Scientist: What is the target, and what are we starting from?

Colleague: The target is the transcription antitermination protein NusB from a bacterium of the phylum Aquificota, and the sequence may cover just one domain of it. NusB helps RNA polymerase read through terminator signals.

Scientist: These are the two chains, the second being a 93-residue minibinder.

Target: MRYRKGARDTAFLVLYRWDLRGENPGELFKEVVEEKNIKNKDAYEYAKKLVDTAVRHIEEIDSIIEKHLKGWSIDRLGYVERNALRLGVAELIFLKSKEPGRVFIDIVDLVKKYADEKAGKFVNGVLSAIYKAYITSSKEEKPSLKSE

Starting binder: QFPLLLRDAVLAIGKAEKLVKNPELRAAAARLIRELREGPSPEEILELLKEFAKELRRGADSAKDPEDIADYAYVIRVAYDAIGFFRILLARQ

This is the structural model for those sequences.
């Protein structure tokens, strides 16, 4: 599981560049992998899964994020914050991570690395609200399935 | 990775400039973009970005319209994100 922190960093950079440049995500993935000299196969595969998931579901991911910005447009977020949130939502909600605490820690660390502490607190707050809402919705969908 | 970071910084500031309305803010962003395109060193780029953020902070402090204040805050955030990447680049040297 230690390979996943590096995979999250890789996926983040791909999403950041995709957002900013509008270039092909597959080509951007190759670019970042080469720059970081990624040799661990598990890290490579997990980073690719994160990118593919985020790209495939980008419209729904952005809709989820925007609902928790209290009327602020997602377009008015900084690029680091926006793409860290996209990565977190992709992993927590669409991949349904079994280690959500680690995902939060690593995402907040990424934001601190590439931006600052204030940005880290912001991302943590928004992602926490999103995840809590997701958990509540999951419980509402399951009550009908628990009839014995 | 320096040429890509410079290109990304120019692109990010340029997109922010197009998104905001205040003419003084837009002019400051356009001026920064011209300076970044003159091929400064990574250290000079970092200094240009820091001075830009300071200028924008002064603009935000004197702004009256809440939309202008929000626009300044946004472009300052974009500048700080770019500063972060250049800080990482310089620390690796």
């Amino acid at each position: 599981m230690r390979y996943r922190k590096g995979a999250r960093d890789t996926a983040f950079l791909v999403l950041y560049r995709w957002d900013l440049r509008g270039e092909n995500p597959g080509e951007l993935f190759k670019e970042v992998v080469e720059e970081k000299n990624i040799k661990n196969k598990d890290a490579y595969e997990y980073a690719k899964k994160l990118v593919d998931t985020a790209v495939r579901h980008i419209e729904e991911i952005d809709s989820i994020i925007e609902k928790h910005l209290k009327g602020w447009s997602i377009d008015r977020l900084g690029y680091v914050e926006r793409n860290a949130l996209r990565l977190g939502v992709a992993e927590l909600i669409f991949l349904k991570s079994k280690e959500p605490g680690r995902v939060f820690i690593d995402i907040v660390d990424l934001v601190k690395k590439y931006a600052d502490e204030k940005a880290g607190k912001f991302v943590n707050g928004v992602l926490s609200a999103i995840y809590k809402a997701y958990i509540t919705s999951s419980k509402e969908e399951k009550p009908s399935l628990k009839s014995e | 990775q320096f040429p890509l970071l410079l290109r990304d910084a120019v692109l990010a500031i340029g997109k922010a400039e197009k998104l905001v309305k205040n003419p003084e803010l837009r002019a400051a962003a356009a001026r920064l973009i011209r300076e970044l395109r003159e091929g400064p060193s990574p250290e000079e780029i970092l200094e240009l970005l820091k001075e830009f953020a300071k200028e924008l902070r002064r603009g935000a402090d004197s702004a009256k319209d809440p939309e202008d204040i929000a626009d300044y805050a946004y472009v300052i955030r974009v500048a700080y994100d770019a500063i972060g990447f250049f800080r990482i680049l310089l620390a690796r040297q």

Where does the binder sit?

Colleague: On a mostly helical face of the target. Binder helix 1 lies over the target's Leu20 and Arg21, with the target's Glu31 and Glu35 near its start. Binder helix 4 runs along the target's Arg76 to Glu81 and reaches Tyr16, Lys113 and Tyr114. So the site mixes greasy patches with charges of both signs. Keep in mind that the structures and the binding effects here are all computed, not measured, and any of them may be mistaken.

Scientist: I'm planning to introduce aspartate 8 to phenylalanine, on binder helix 1. What happens to binding?

Colleague: Predicted binding drops sharply, so the starting design remains the running best. Aspartate 8 packs against the target's Leu20 and forms a salt bridge with its Arg21. With phenylalanine, the model gives no trustworthy placement, so there are no new contacts to read. A likely reason is that phenylalanine has no charge to pair with Arg21.

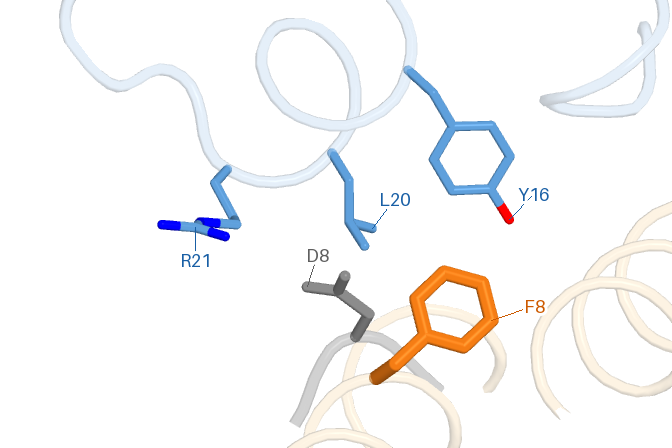
Aspartate 8 (gray) to phenylalanine (orange) on the binder, with the target's Tyr16, Leu20 and Arg21 in blue. Dashes in these pictures mark polar contacts in a single prediction; the discussion ignores those that don't recur across predictions.

Scientist: If we make leucine 11 to phenylalanine, one turn further along helix 1, do we lose affinity?

Colleague: Yes, by a wide margin in the prediction, and the running best is unchanged. Leucine 11 packs on the target's Leu20. The phenylalanine version again has no reliable modelled position. Both side chains are nonpolar, so the larger size of phenylalanine may be the trouble.

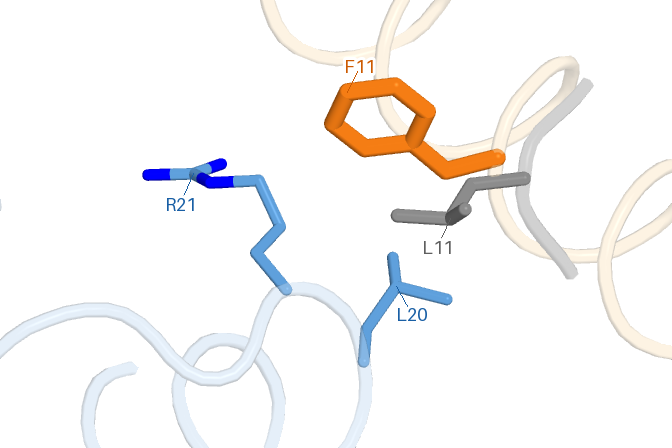
Leucine 11 to phenylalanine on the binder, with the target's Leu20 and Arg21.

Scientist: True or false: aspartate 81 to isoleucine, on helix 4, would cost the binder some of its binding to the target?

Colleague: True; the predicted loss is large, and the swap is not kept. Aspartate 81 hydrogen-bonds to the target's backbone at Tyr79 and Val80 and packs on Val80, though it sits near the like-charged Glu81 of the target. Isoleucine packs on the target's Tyr16, Gly78 and Val80, but the hydrogen bonds are gone, and the binder's arginine 77 no longer packs on Glu81. Presumably the extra greasy contact doesn't make up for lost hydrogen bonds, which isoleucine's side chain cannot form.

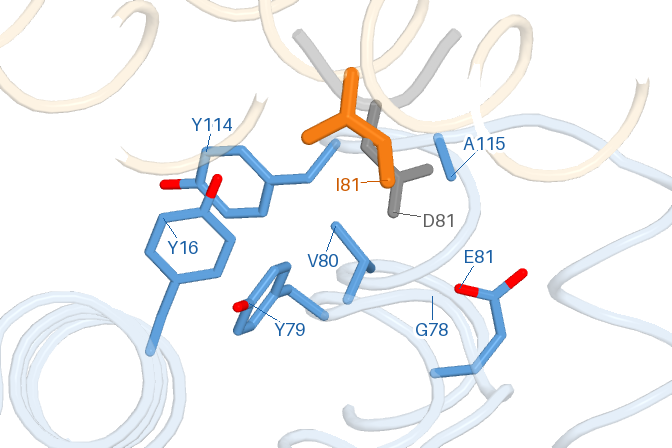
Aspartate 81 to isoleucine on the binder, with the target's Tyr16, Gly78, Tyr79, Val80, Glu81, Tyr114 and Ala115.

Scientist: I'm planning to introduce arginine 77 to tyrosine, also on helix 4. What happens to binding?

Colleague: It is predicted to fall steeply, leaving the starting design in place. Arginine 77 packs on the target's Gly78 and Glu81 and makes salt bridges with Glu81 and Asp116. Tyrosine only grazes Gly78 and Glu81. Losing the positive charge beside two acids may contribute.

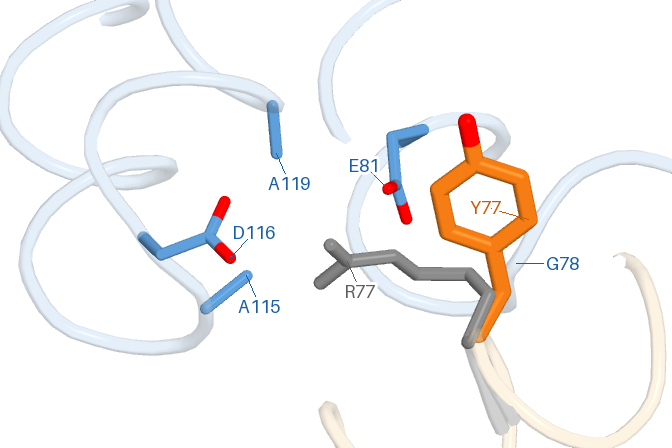
Arginine 77 to tyrosine on the binder, with the target's Gly78, Glu81, Ala115, Asp116 and Ala119.

Scientist: If we make aspartate 8 to tyrosine, do we lose affinity?

Colleague: Yes, heavily, according to the prediction, so the running best stands. Aspartate 8 has the same packing on the target's Leu20 and salt bridge with Arg21 to lose, and the tyrosine design has no dependable pose. Tyrosine brings a polar hydroxyl, but probably that is no substitute for a negative charge facing Arg21.

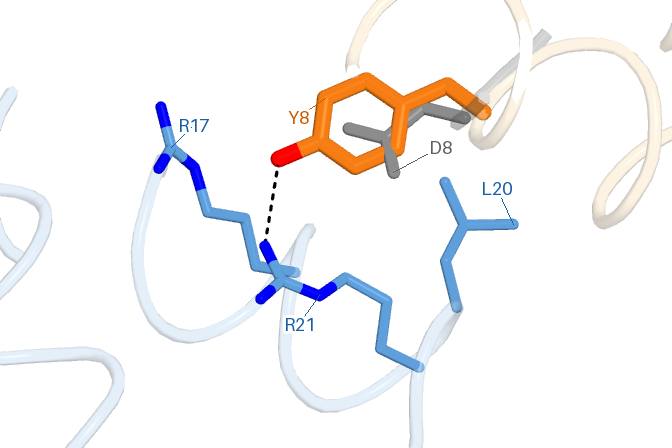
Aspartate 8 to tyrosine on the binder, with the target's Arg17, Leu20 and Arg21.

Scientist: True or false: alanine 82 to glutamine, on helix 4, would cost the binder some of its binding to the target?

Colleague: False; binding is predicted to improve, and this design becomes the running best. Alanine 82 has no steady contact with the target. Glutamine 82 hydrogen-bonds to the target's Tyr16, and that added polar contact plausibly accounts for the gain.

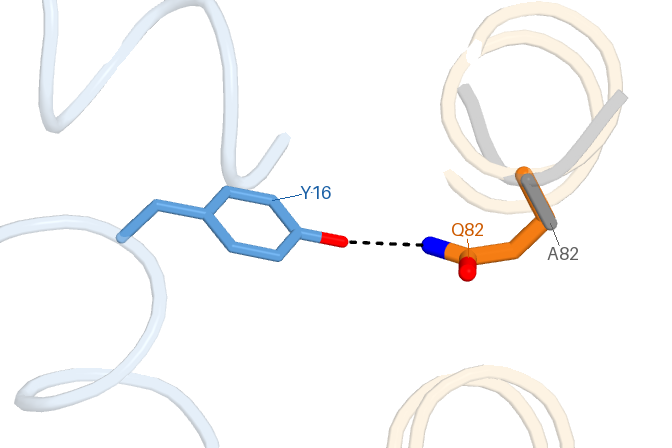
Alanine 82 to glutamine on the binder, with the target's Tyr16.

Scientist: With glutamine 82 in place, I'm planning to introduce aspartate 81 to asparagine. What happens to binding?

Colleague: Predicted binding increases, and asparagine 81 joins glutamine 82 in the running best. Asparagine keeps the hydrogen bonds to the target's backbone at Tyr79 and Val80, and the packing on Val80. It also hydrogen-bonds to the target's Glu81, where aspartate put two negative charges close together. Arginine 77 loses its packing on Glu81, yet the design still comes out ahead. Removing the like-charge clash while staying polar is the probable benefit.

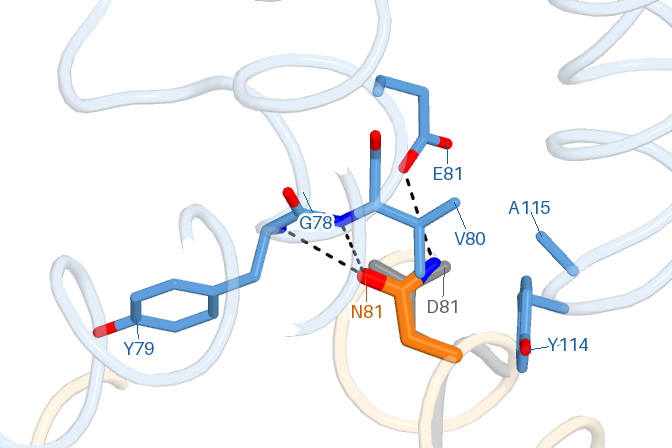
Aspartate 81 to asparagine on the binder, with the target's Gly78, Tyr79, Val80, Glu81, Tyr114 and Ala115.

Scientist: If we make alanine 70 to threonine, near the start of helix 4, do we lose affinity?

Colleague: No, affinity is predicted to hold about level, and the swap is not carried forward. Alanine 70 makes only slight contact with the target's Arg76; threonine packs on the target's Trp72 instead. The contacts alone don't say why this new packing brings no gain.

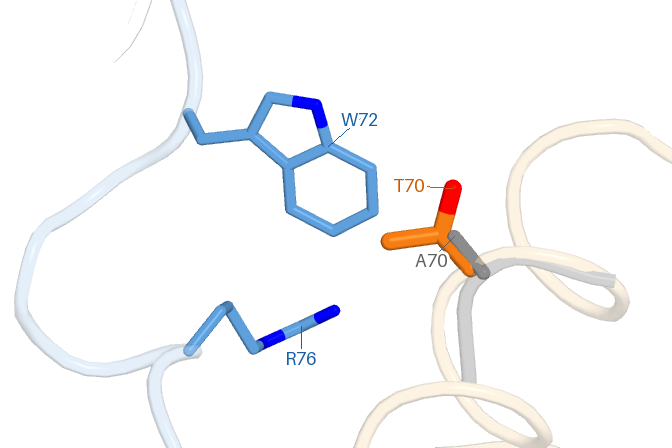
Alanine 70 to threonine on the binder, with the target's Trp72 and Arg76.

Scientist: True or false: leucine 4 to aspartate, near the start of helix 1, would cost the binder some of its binding to the target?

Colleague: False; binding is predicted to stay about the same, so leucine 4 remains. Leucine 4 has only marginal contact with the target's Arg21, Glu31 and Glu35. Aspartate sits near those two glutamates with the same negative charge, which ought to be unfavorable. Perhaps the position is too lightly engaged for it to matter much.

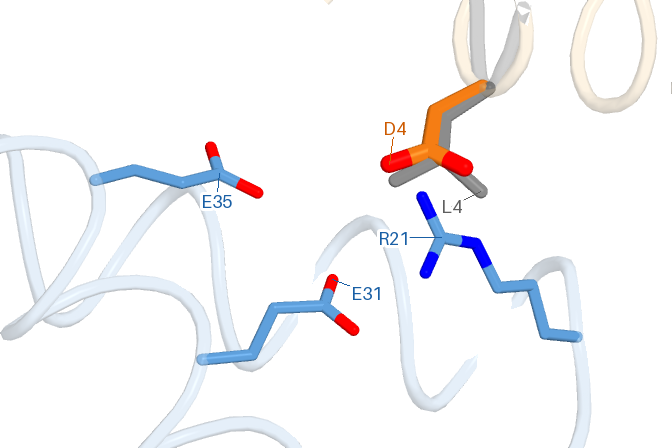
Leucine 4 to aspartate on the binder, with the target's Arg21, Glu31 and Glu35.

Scientist: I'm planning to introduce leucine 11 to glutamine. What happens to binding?

Colleague: It is predicted to decrease, and the running best keeps its leucine. In that design leucine 11 packs on the target's Leu20 and Arg21. Glutamine still packs on Leu20 and adds a hydrogen bond to its backbone, but loses the Arg21 packing. Elsewhere, the binder's alanine 70 gains packing on the target's Trp72. A polar side chain is probably a poorer match than leucine for the greasy Leu20.

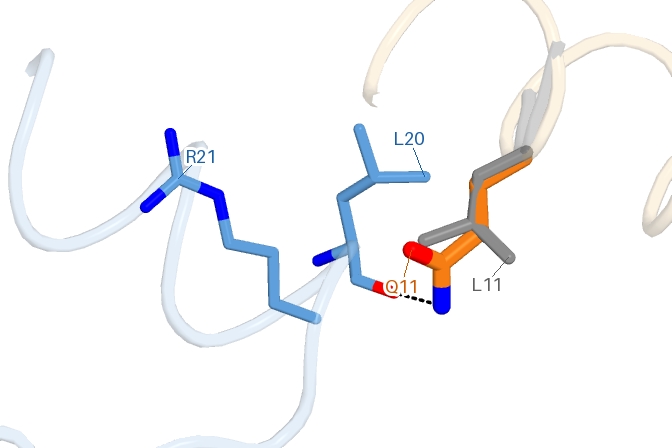
Leucine 11 to glutamine on the binder, with the target's Leu20 and Arg21.

Scientist: If we make leucine 11 to alanine, do we lose affinity?

Colleague: Yes, a great deal of it by the prediction, and leucine stays. Alanine still touches the target's Leu20 but no longer packs on Arg21, and the binder's leucine 19 loses its packing on the target's Arg76. Alanine is nonpolar but small, so it likely fills too little of the space leucine occupies.

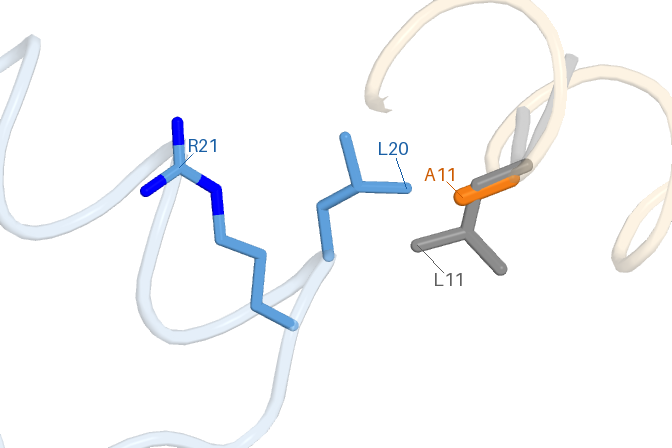
Leucine 11 to alanine on the binder, with the target's Leu20 and Arg21.

Scientist: True or false: arginine 77 to threonine would cost the binder some of its binding to the target?

Colleague: False; predicted binding is essentially retained, and the running best is unchanged. Arginine 77 has salt bridges with the target's Glu81 and Asp116, while threonine merely brushes Gly78 and Glu81. The contacts don't explain why giving up those salt bridges costs so little here, when tyrosine did so badly in the starting design.

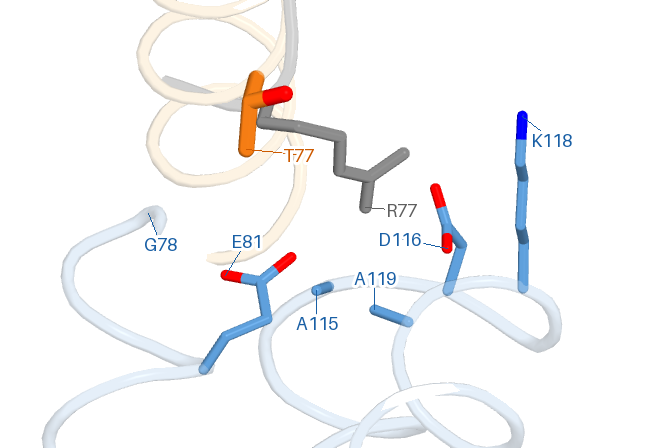
Arginine 77 to threonine on the binder, with the target's Gly78, Glu81, Ala115, Asp116, Lys118 and Ala119.

Scientist: I'm planning to introduce aspartate 8 to proline. What happens to binding?

Colleague: A large predicted decrease, so aspartate 8 stays. It still packs on the target's Leu20 and pairs with Arg21, and the proline design cannot be placed with confidence. Proline lacks the charge, as phenylalanine and tyrosine do, and it may also disturb the helix.

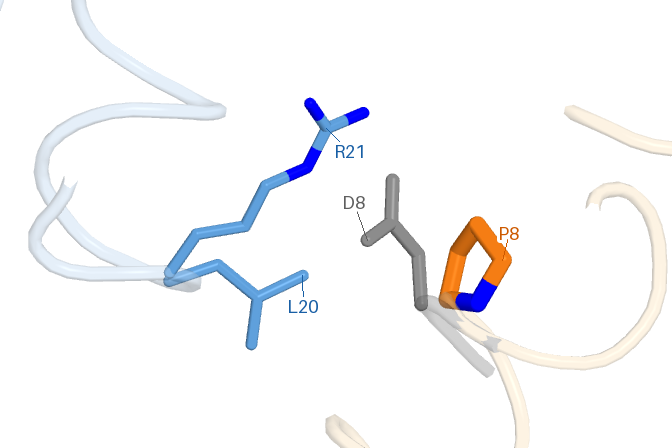
Aspartate 8 to proline on the binder, the variant laid onto the earlier design's pose, with the target's Leu20 and Arg21.

Scientist: If we make valine 78 to isoleucine, on helix 4, do we lose affinity?

Colleague: No, the prediction is a gain, and isoleucine 78 joins asparagine 81 and glutamine 82 in the running best. Valine 78 has no lasting contact with the target; isoleucine packs on the target's Tyr79. The slightly larger nonpolar side chain probably reaches a surface that valine does not.

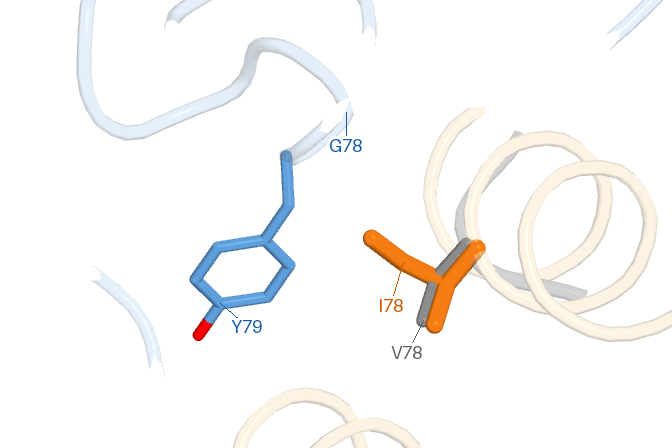
Valine 78 to isoleucine on the binder, with the target's Gly78 and Tyr79.

Scientist: True or false: arginine 77 to isoleucine, in this newer design, would cost the binder some of its binding to the target?

Colleague: False; binding is predicted to remain about where it was, and arginine is kept. In this design arginine 77 has only a faint contact with the target's Glu81, and isoleucine has similarly faint ones with Gly78 and Glu81. With so little contact either way, a small effect seems reasonable.

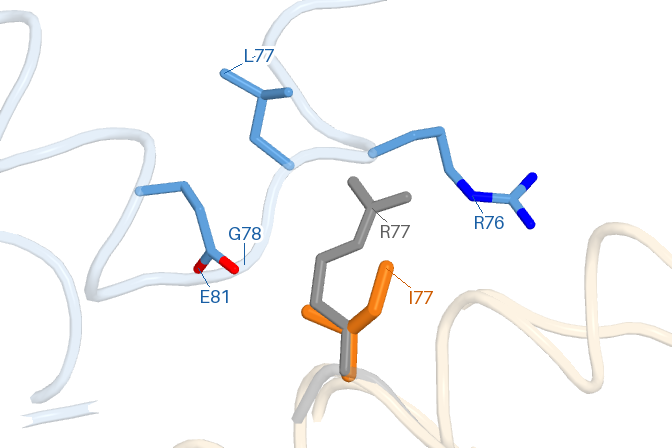
Arginine 77 to isoleucine on the binder, with the target's Arg76, Leu77, Gly78 and Glu81.

Scientist: I'm planning to introduce asparagine 81 to glutamine. What happens to binding?

Colleague: Predicted binding falls a long way, and asparagine stays. Glutamine still packs on the target's Val80 and hydrogen-bonds to Glu81, but loses the hydrogen bonds to the backbone at Tyr79 and Val80. On helix 1, the binder's alanine 12 and leucine 19 also lose their packing on the target's Leu20 and Arg76. Both side chains are neutral amides, so glutamine's extra length is the likely problem.

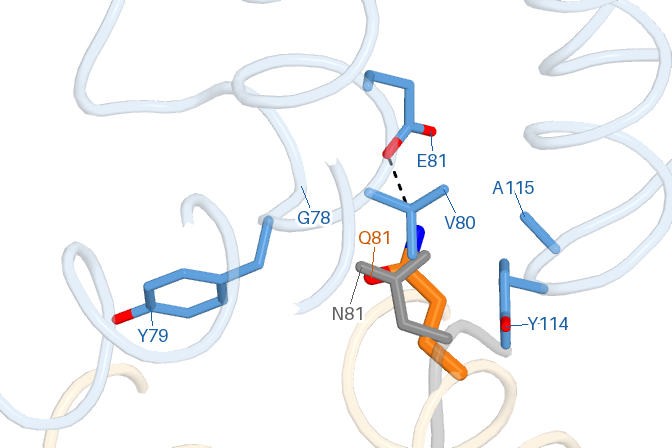
Asparagine 81 to glutamine on the binder, with the target's Gly78, Tyr79, Val80, Glu81, Tyr114 and Ala115.

Scientist: If we make phenylalanine 85 to methionine, on helix 4, do we lose affinity?

Colleague: No, affinity is predicted to be about the same, and phenylalanine is retained. It packs on the target's Leu13, Tyr16 and Tyr114; methionine keeps the two tyrosines but not Leu13. Methionine is also large and nonpolar, which may be why it serves nearly as well.

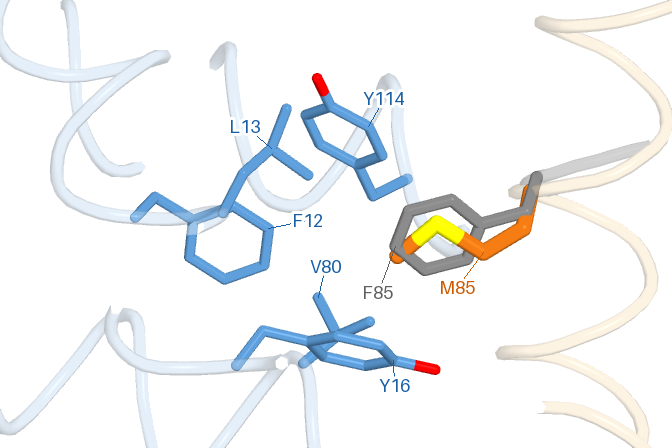
Phenylalanine 85 to methionine on the binder, with the target's Phe12, Leu13, Tyr16, Val80 and Tyr114.

Scientist: Which design finishes as the overall best?

Colleague: The one carrying three swaps: valine 78 to isoleucine, aspartate 81 to asparagine and alanine 82 to glutamine. It is predicted to bind far better than the starting design, and its modelled interface is confident.

Final binder: QFPLLLRDAVLAIGKAEKLVKNPELRAAAARLIRELREGPSPEEILELLKEFAKELRRGADSAKDPEDIADYAYVIRIAYNQIGFFRILLARQ

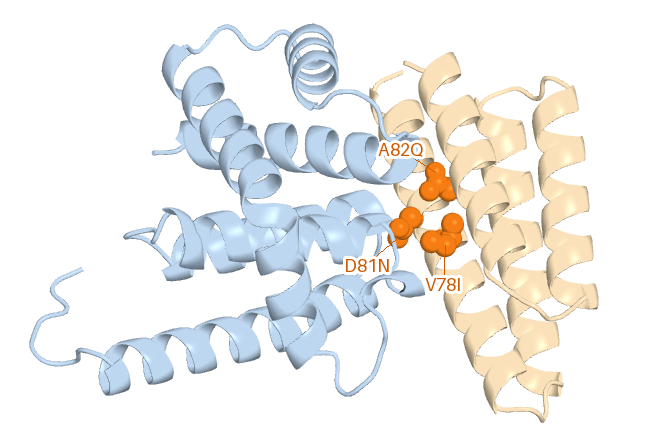
The whole final complex, with the target pale blue, the binder pale orange, and the side chains that differ from the start as orange spheres.

Scientist: So what does this target want from a binder?

Colleague: On helix 1, the predictions favor a negative charge at position 8, facing the target's Arg21; phenylalanine, tyrosine and proline all fare very badly there. Position 11 favors leucine against the target's Leu20 and Arg21. Alanine, phenylalanine and glutamine all lose, so both size and greasiness seem to count.

On helix 4, position 81 favors a short, neutral, polar side chain that can hydrogen-bond to the target's backbone at Tyr79 and Val80 and also to Glu81. Asparagine does this; aspartate brings a like charge, isoleucine lacks the hydrogen bonds, and glutamine loses those to the backbone. Next to it, position 82 favors glutamine, which reaches the target's Tyr16, and position 78 favors isoleucine over valine, against Tyr79. Position 85 appears to need a large nonpolar side chain, with phenylalanine and methionine about equal.

Other positions are more forgiving or less clear. Swaps at 4 and 70 change little. At 77, threonine and isoleucine are tolerated but tyrosine is not; since tyrosine was tried in an earlier design, the side chain and the background can't be fully separated. What the predictions advise against is losing the charge at 8, resizing or polarizing 11, and giving up the backbone hydrogen bonds at 81.